The starting design is a nanobody that sits against a mostly helical face of its target, the putative mRNA interferase YoeB from Bacteroidota.

Target sequence: MGKYSVELVGTSKEDLQKIHKSGNKAIIKKIEALFLELSEHPQTGTGKPERLKNLPDMWSRRLDKKNRLLYTISEDLVVVYVVSLQGHYDDK

Starting nanobody: QVQLQESGGGLVQPGGSLRLSCAASGTNSRLDYAGWYRQAPGKERELVASIMVLDIAEYAESVEGRFTISRDNVKNTLYLQMNSLKPEDTAMYYCRDEYSDSWGQGTQVTVSS

Computed backbone of the complex, before any changes:
């Protein structure tokens, strides 16, 4: 893991448990790679990192066509907070 | 490539305990997404326990509450603590690195009176 601690908040732990239990190895491997990227360079990498318009400190990464990983970055605490893994965010 | 070596198997009485270890070495050995599988004679290899990022673990229904998967990132080692062992747990146990699809050679667990 890199310099940022990655912490599960919101629904993210339950979301991860459901994904793990599903046995979908492809999405699990992608999540593992994304968590490493978040720990090292949370603003860049795979899954089209982007800020959400209506939640200015919230970031998104694509997991697949239906699912997103949502997270926030605390530069002061050097922590990435993963909030959700299965939510869609609609731009309003 | 990742090389995996299991240890800790043996003969144990019903109700007993064993702790299996799987040491990983070689290029890109991380055990970030890894699991324990078992195969009894005449049966297909089945997943026993799996662990992923931030120690999120899942277990086969037949072992839940009795087995615990864990890892030590300093030693680069995966563990399976097996308690309340039953004769039906008798099998060859294999460690797998799910990232690289690498397997160990296995360690035999025999639960017999």

Residues are numbered sequentially along each chain, not by an antibody scheme. The binder's CDR2 loop supplies much of the interface: M52, V53, L54 and I56 cover a patch that includes target L8, L16, H20, I28 and F35. In CDR1, Y33 rests on target I28, K29 and E32, while in CDR3, E98 forms a salt bridge with target K25. Every structure here, and every gain or loss in binding, is a computational estimate rather than a measurement.

Each round changes the current lead, the best design so far, which at first is the starting design.

Round 1. In CDR2, I51 only grazes target H20. What does I51→V do?

Result: The variant is a much poorer predicted binder. V51 has no steady target contact, and binder I56 loses its packing against target H20. The larger isoleucine may help by supporting the loop's shape.

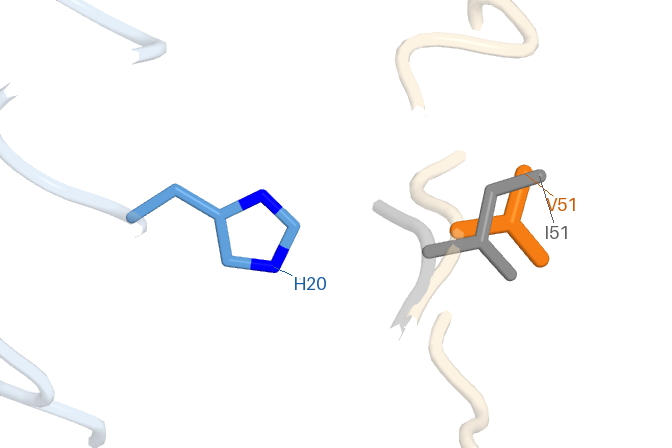
I51→V beside target H20, with the old side chain gray, the new one orange and the target blue. Dashes in these pictures mark polar contacts in a single prediction; the text counts only contacts that most of the models share.

Round 2. D101 in CDR3 brushes target K29. How does D101→H fare?

Result: The change is predicted to weaken binding greatly, and the nanobody can no longer be placed with confidence. Losing a negative charge near the target's lysines may be the cause.

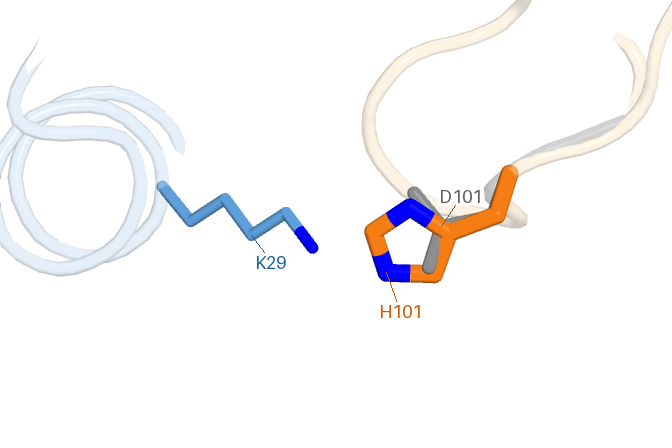
D101→H near target K29, laid onto the earlier pose.

Round 3. R30 in CDR1 lightly touches target L36, and Y99 in CDR3 lies against target K29. What follows from R30→S with Y99→F?

Result: The pair makes a poorer predicted binder. The pose shifts, with F99 meeting target G23, K25 and I28, and binder Y33 leaving target I28, K29 and E32 for H20. This round alone cannot separate the two changes.

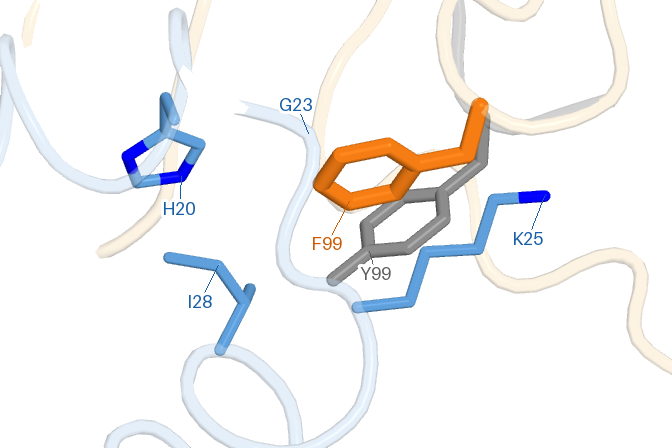
Y99→F with target H20, G23, K25 and I28, the old binder laid onto the new pose.

Round 4. M52 contacts target H20 and I28, and L54 contacts target L8 and F35. What happens with M52→Q and L54→M?

Result: Predicted binding weakens sharply, and no reliable pose emerges. Making one side chain polar and the other more flexible may spoil the fit to this hydrophobic patch.

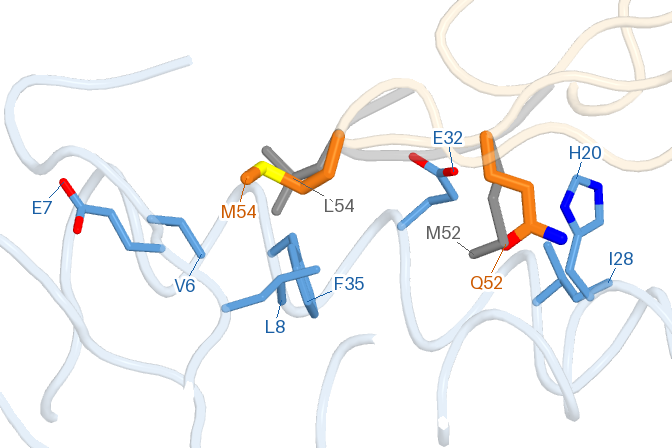
M52→Q and L54→M on the earlier pose, near target L8, H20, I28 and F35.

Round 5. A57 in CDR2 just reaches target H20. What is the effect of A57→L?

Result: This is a far poorer predicted binder, with an uncertain placement. There may be too little room for leucine here.

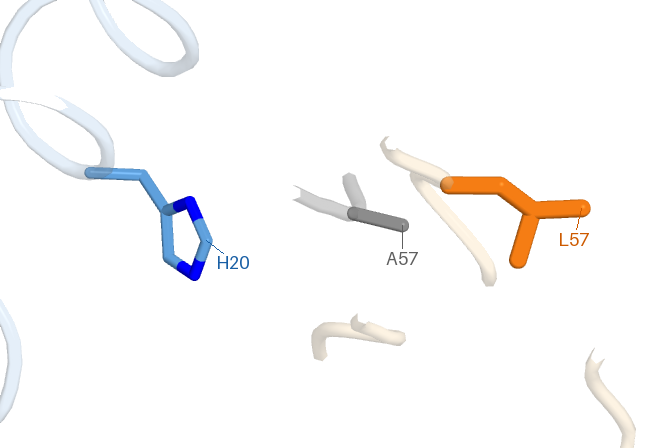
A57→L beside target H20.

Round 6. What does R30→S do alone, given the arginine's slight contact with target L36?

Result: It is predicted to weaken binding greatly, leaving no dependable pose. So faint a contact does not explain the loss. The milder drop in round 3 suggests that Y99→F partly offsets it.

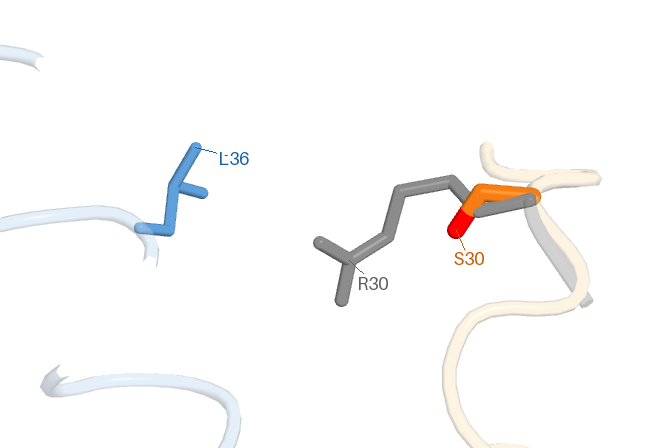
R30→S near target L36, laid onto the earlier pose.

Round 7. A57 grazes target H20, while E58 lies against target H20 and K21. How do A57→I and E58→G fare together?

Result: They give a much poorer predicted binder whose position is unresolved. Bulk at 57 may again be the trouble, though glycine also removes a side chain and could loosen the backbone.

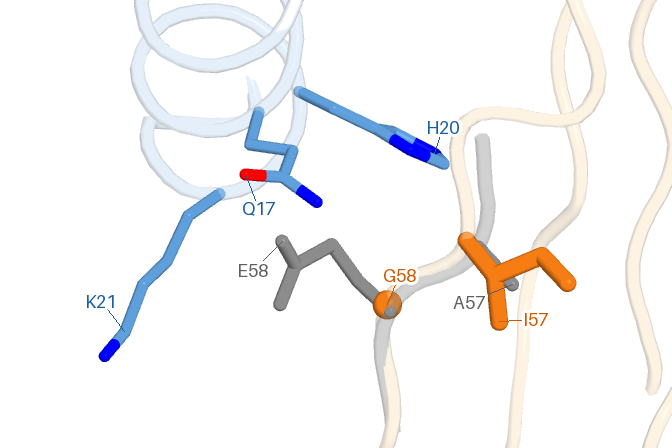
A57→I and E58→G on the earlier pose, near target Q17, H20 and K21.

Round 8. M52 rests on target H20 and I28. What comes of M52→Q by itself?

Result: Predicted binding is far weaker, and the pose is uncertain. This change suffices for a loss like that of round 4, probably because a polar amide suits the surface around target I28 less well than methionine.

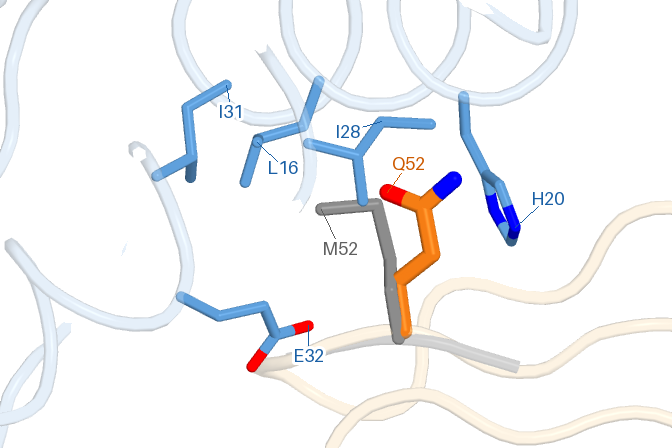
M52→Q on the earlier pose, among target L16, H20, I28, I31 and E32.

Round 9. E58 sits against target H20 and K21. What does E58→T do?

Result: The variant is a better predicted binder and becomes the current lead. The pose shifts, and T58 settles on target L16 and Q17. Binder Y33 trades target K29 and E32 for H20, M52 gains target E32, and V53 gains target L36. Binder D32 also no longer sits near the like charge of target E32. The gain may come from both the new packing and the eased repulsion.

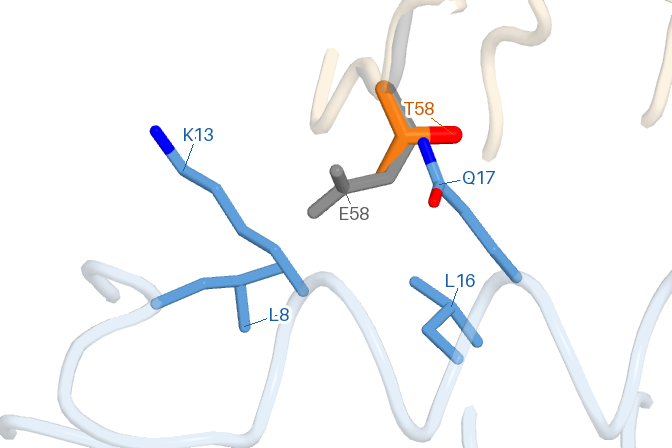
E58→T with target L8, K13, L16 and Q17, the old binder laid onto the new pose.

Round 10. In the current lead, R30 has no steady target contact. How does R30→S fare here?

Result: The change is again predicted to weaken binding greatly, with no trustworthy placement. Target contacts offer no explanation, though arginine might help shape CDR1.

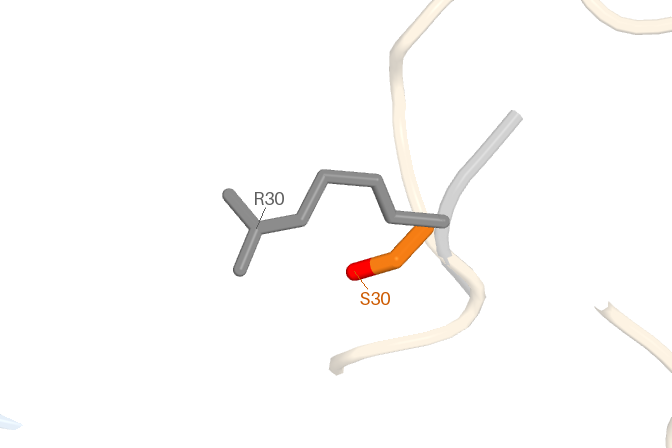
R30→S on the earlier pose, with no target residue close enough to draw.

Round 11. L54 now nestles against target V6, F35 and L36. What happens with L54→D?

Result: The design is a far poorer predicted binder and lacks a clear pose. Burying a carboxylate among hydrophobic side chains is likely to be costly.

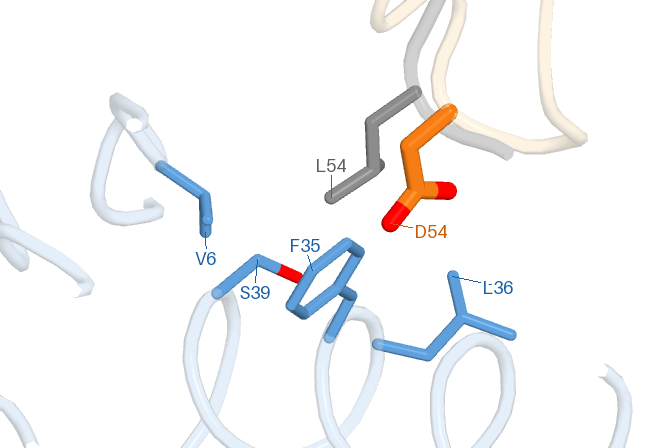
L54→D on the earlier pose, near target V6, F35, L36 and S39.

Round 12. D55 in CDR2 makes no consistent target contact, and T58 touches target L16 and Q17. What do D55→N and T58→L do together?

Result: They are predicted to strengthen binding, and both are carried forward in the current lead. L58 keeps target L16 and Q17 and adds K13, while N55 still has no steady partner. Leucine's longer nonpolar reach plausibly helps, but removing the charge at 55 may contribute too.

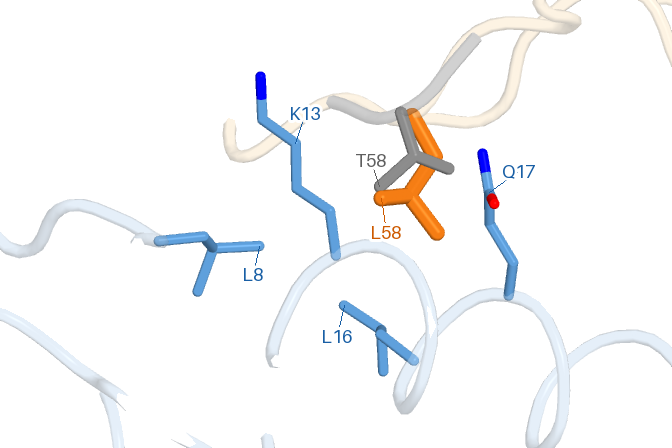
T58→L with target L8, K13, L16 and Q17.

Round 13. M52 now lies among target L16, I28, E32 and F35, and D101 forms a salt bridge with target K25. What follows from M52→I with D101→E?

Result: Predicted binding weakens greatly, and the pose becomes unreliable. Branched isoleucine may not fit where methionine does, or the longer glutamate may misalign the salt bridge.

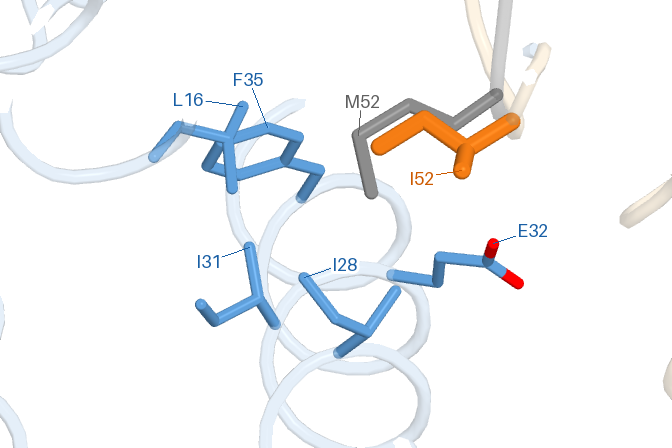
M52→I among target L16, I28, I31, E32 and F35.

Round 14. Y99 now spans target K25, I28 and K29 and hydrogen bonds to target E32. What is the effect of Y99→G?

Result: The variant is a poorer predicted binder. G99 scarcely reaches target K25. Binder R96 is no longer close to that lysine's like charge, but the lost ring and hydrogen bond apparently matter more.

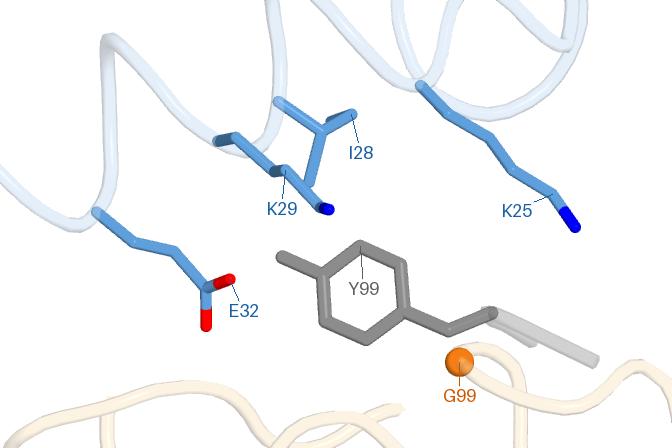
Y99→G with target K25, I28, K29 and E32.

Round 15. I56 covers target V6, L8 and F35, and Y99 meets target K25, I28, K29 and E32. How do I56→V and Y99→D fare?

Result: Together they are predicted to weaken binding. V56 keeps target L8 and F35 but loses V6, and D99 forms a salt bridge with target K29. The new charge pair seems not to repay the lost packing, though neither change is isolated.

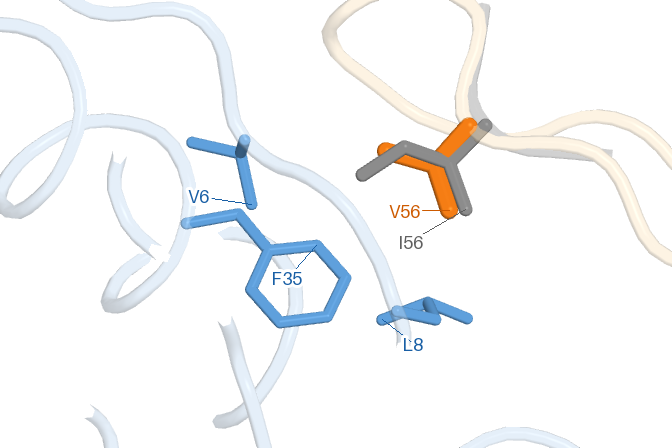
I56→V with target V6, L8 and F35.

Round 16. L58 rests on target K13, L16 and Q17. What does L58→F do?

Result: It makes a poorer predicted binder. F58 keeps target L16 and Q17 but exchanges K13 for H20. A flat ring probably fits this spot less well than leucine.

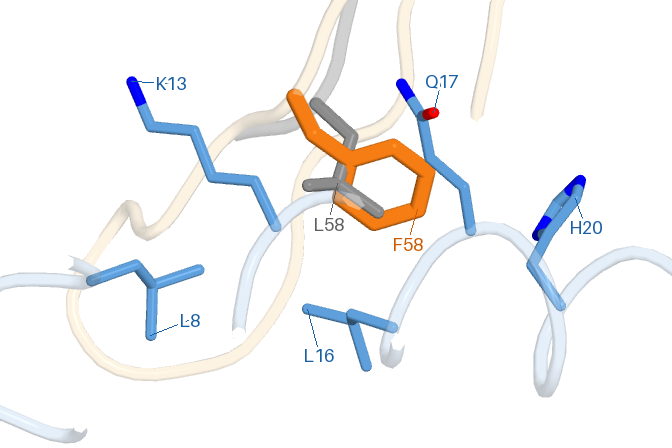
L58→F with target L8, K13, L16, Q17 and H20.

Round 17. What if L58→E puts the original glutamate in place of the leucine on target K13, L16 and Q17?

Result: Predicted binding is much weaker. E58 contacts only target H20, and binder Y99 gains packing on target E32 while losing it on K25. A charged side chain appears ill suited to covering target L16.

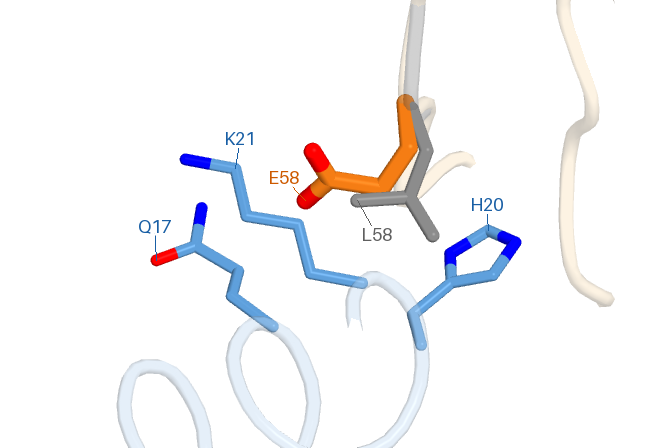
L58→E with target Q17, H20 and K21, the old binder laid onto the new pose.

Round 18. L58→N sets a polar side chain of similar size where leucine meets target K13, L16 and Q17. What happens?

Result: The variant is a far poorer predicted binder. N58 only skims target Q17, and the pose shifts. Binder M52 and I56 find new partners, but Y33 and Y37 lose their hydrogen bonds to target H20, and binder L47 loses its packing there. Nonpolar character at 58 seems to help hold the whole arrangement.

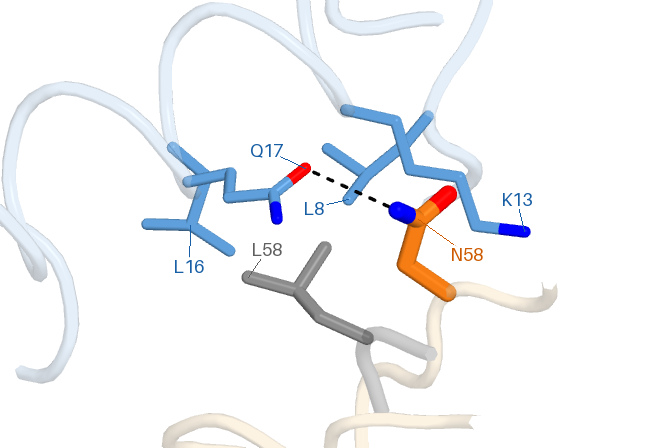
L58→N with target L8, K13, L16 and Q17.

Round 19. Y33 hydrogen bonds to target H20 and leans on both H20 and I28, while I56 covers target V6, L8 and F35. What comes of Y33→L with I56→M?

Result: The pair is predicted to weaken binding greatly, and no convincing pose remains. Leucine cannot supply tyrosine's hydrogen bond, and methionine may fit less snugly at 56, so either could be responsible.

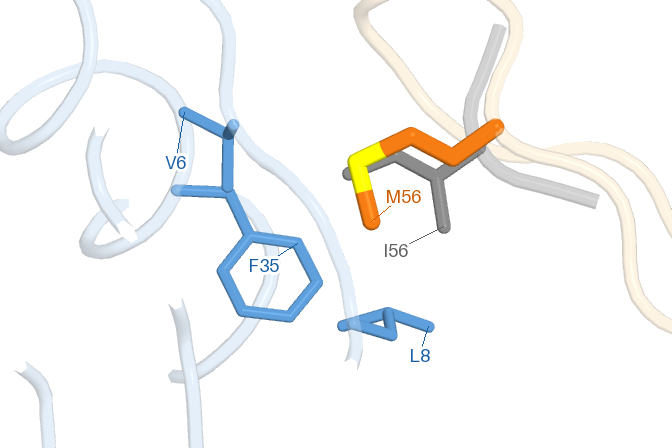
I56→M with target V6, L8 and F35.

The best design overall is the lead from round 12. It differs from the start by D55→N and E58→L, the latter reached through threonine, and it is a far better predicted binder with a confidently modelled interface.

Final nanobody: QVQLQESGGGLVQPGGSLRLSCAASGTNSRLDYAGWYRQAPGKERELVASIMVLNIALYAESVEGRFTISRDNVKNTLYLQMNSLKPEDTAMYYCRDEYSDSWGQGTQVTVSS

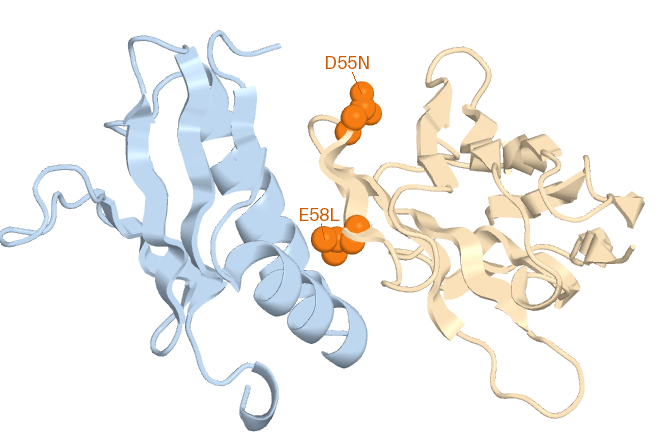
The final complex, with the target pale blue, the binder pale orange and the side chains that differ from the start shown as orange spheres.

Against this target, the predictions favor a hydrophobic CDR2. Binder M52, V53, L54 and I56 cover the patch formed by target V6, L8, L16, I28, F35 and L36. At binder position 58, facing target K13, L16 and Q17, they prefer a medium aliphatic side chain: leucine outperforms phenylalanine and far outperforms glutamate or asparagine.

Around that core, the favored design holds target H20 with hydrogen bonds from Y33 and framework Y37, and with packing from framework L47. A large aromatic Y99 lies across target K25, I28 and K29 and hydrogen bonds to target E32. Acidic side chains pair with lysines, binder E64 with target K13 and binder D101 with target K25.

The predictions argue against glutamine at binder position 52, a negative charge at 54, extra bulk at 57 and removal of the ring at 99. They also favor keeping binder R30, I51 and D101, whose replacement is costly even when they hardly touch the target.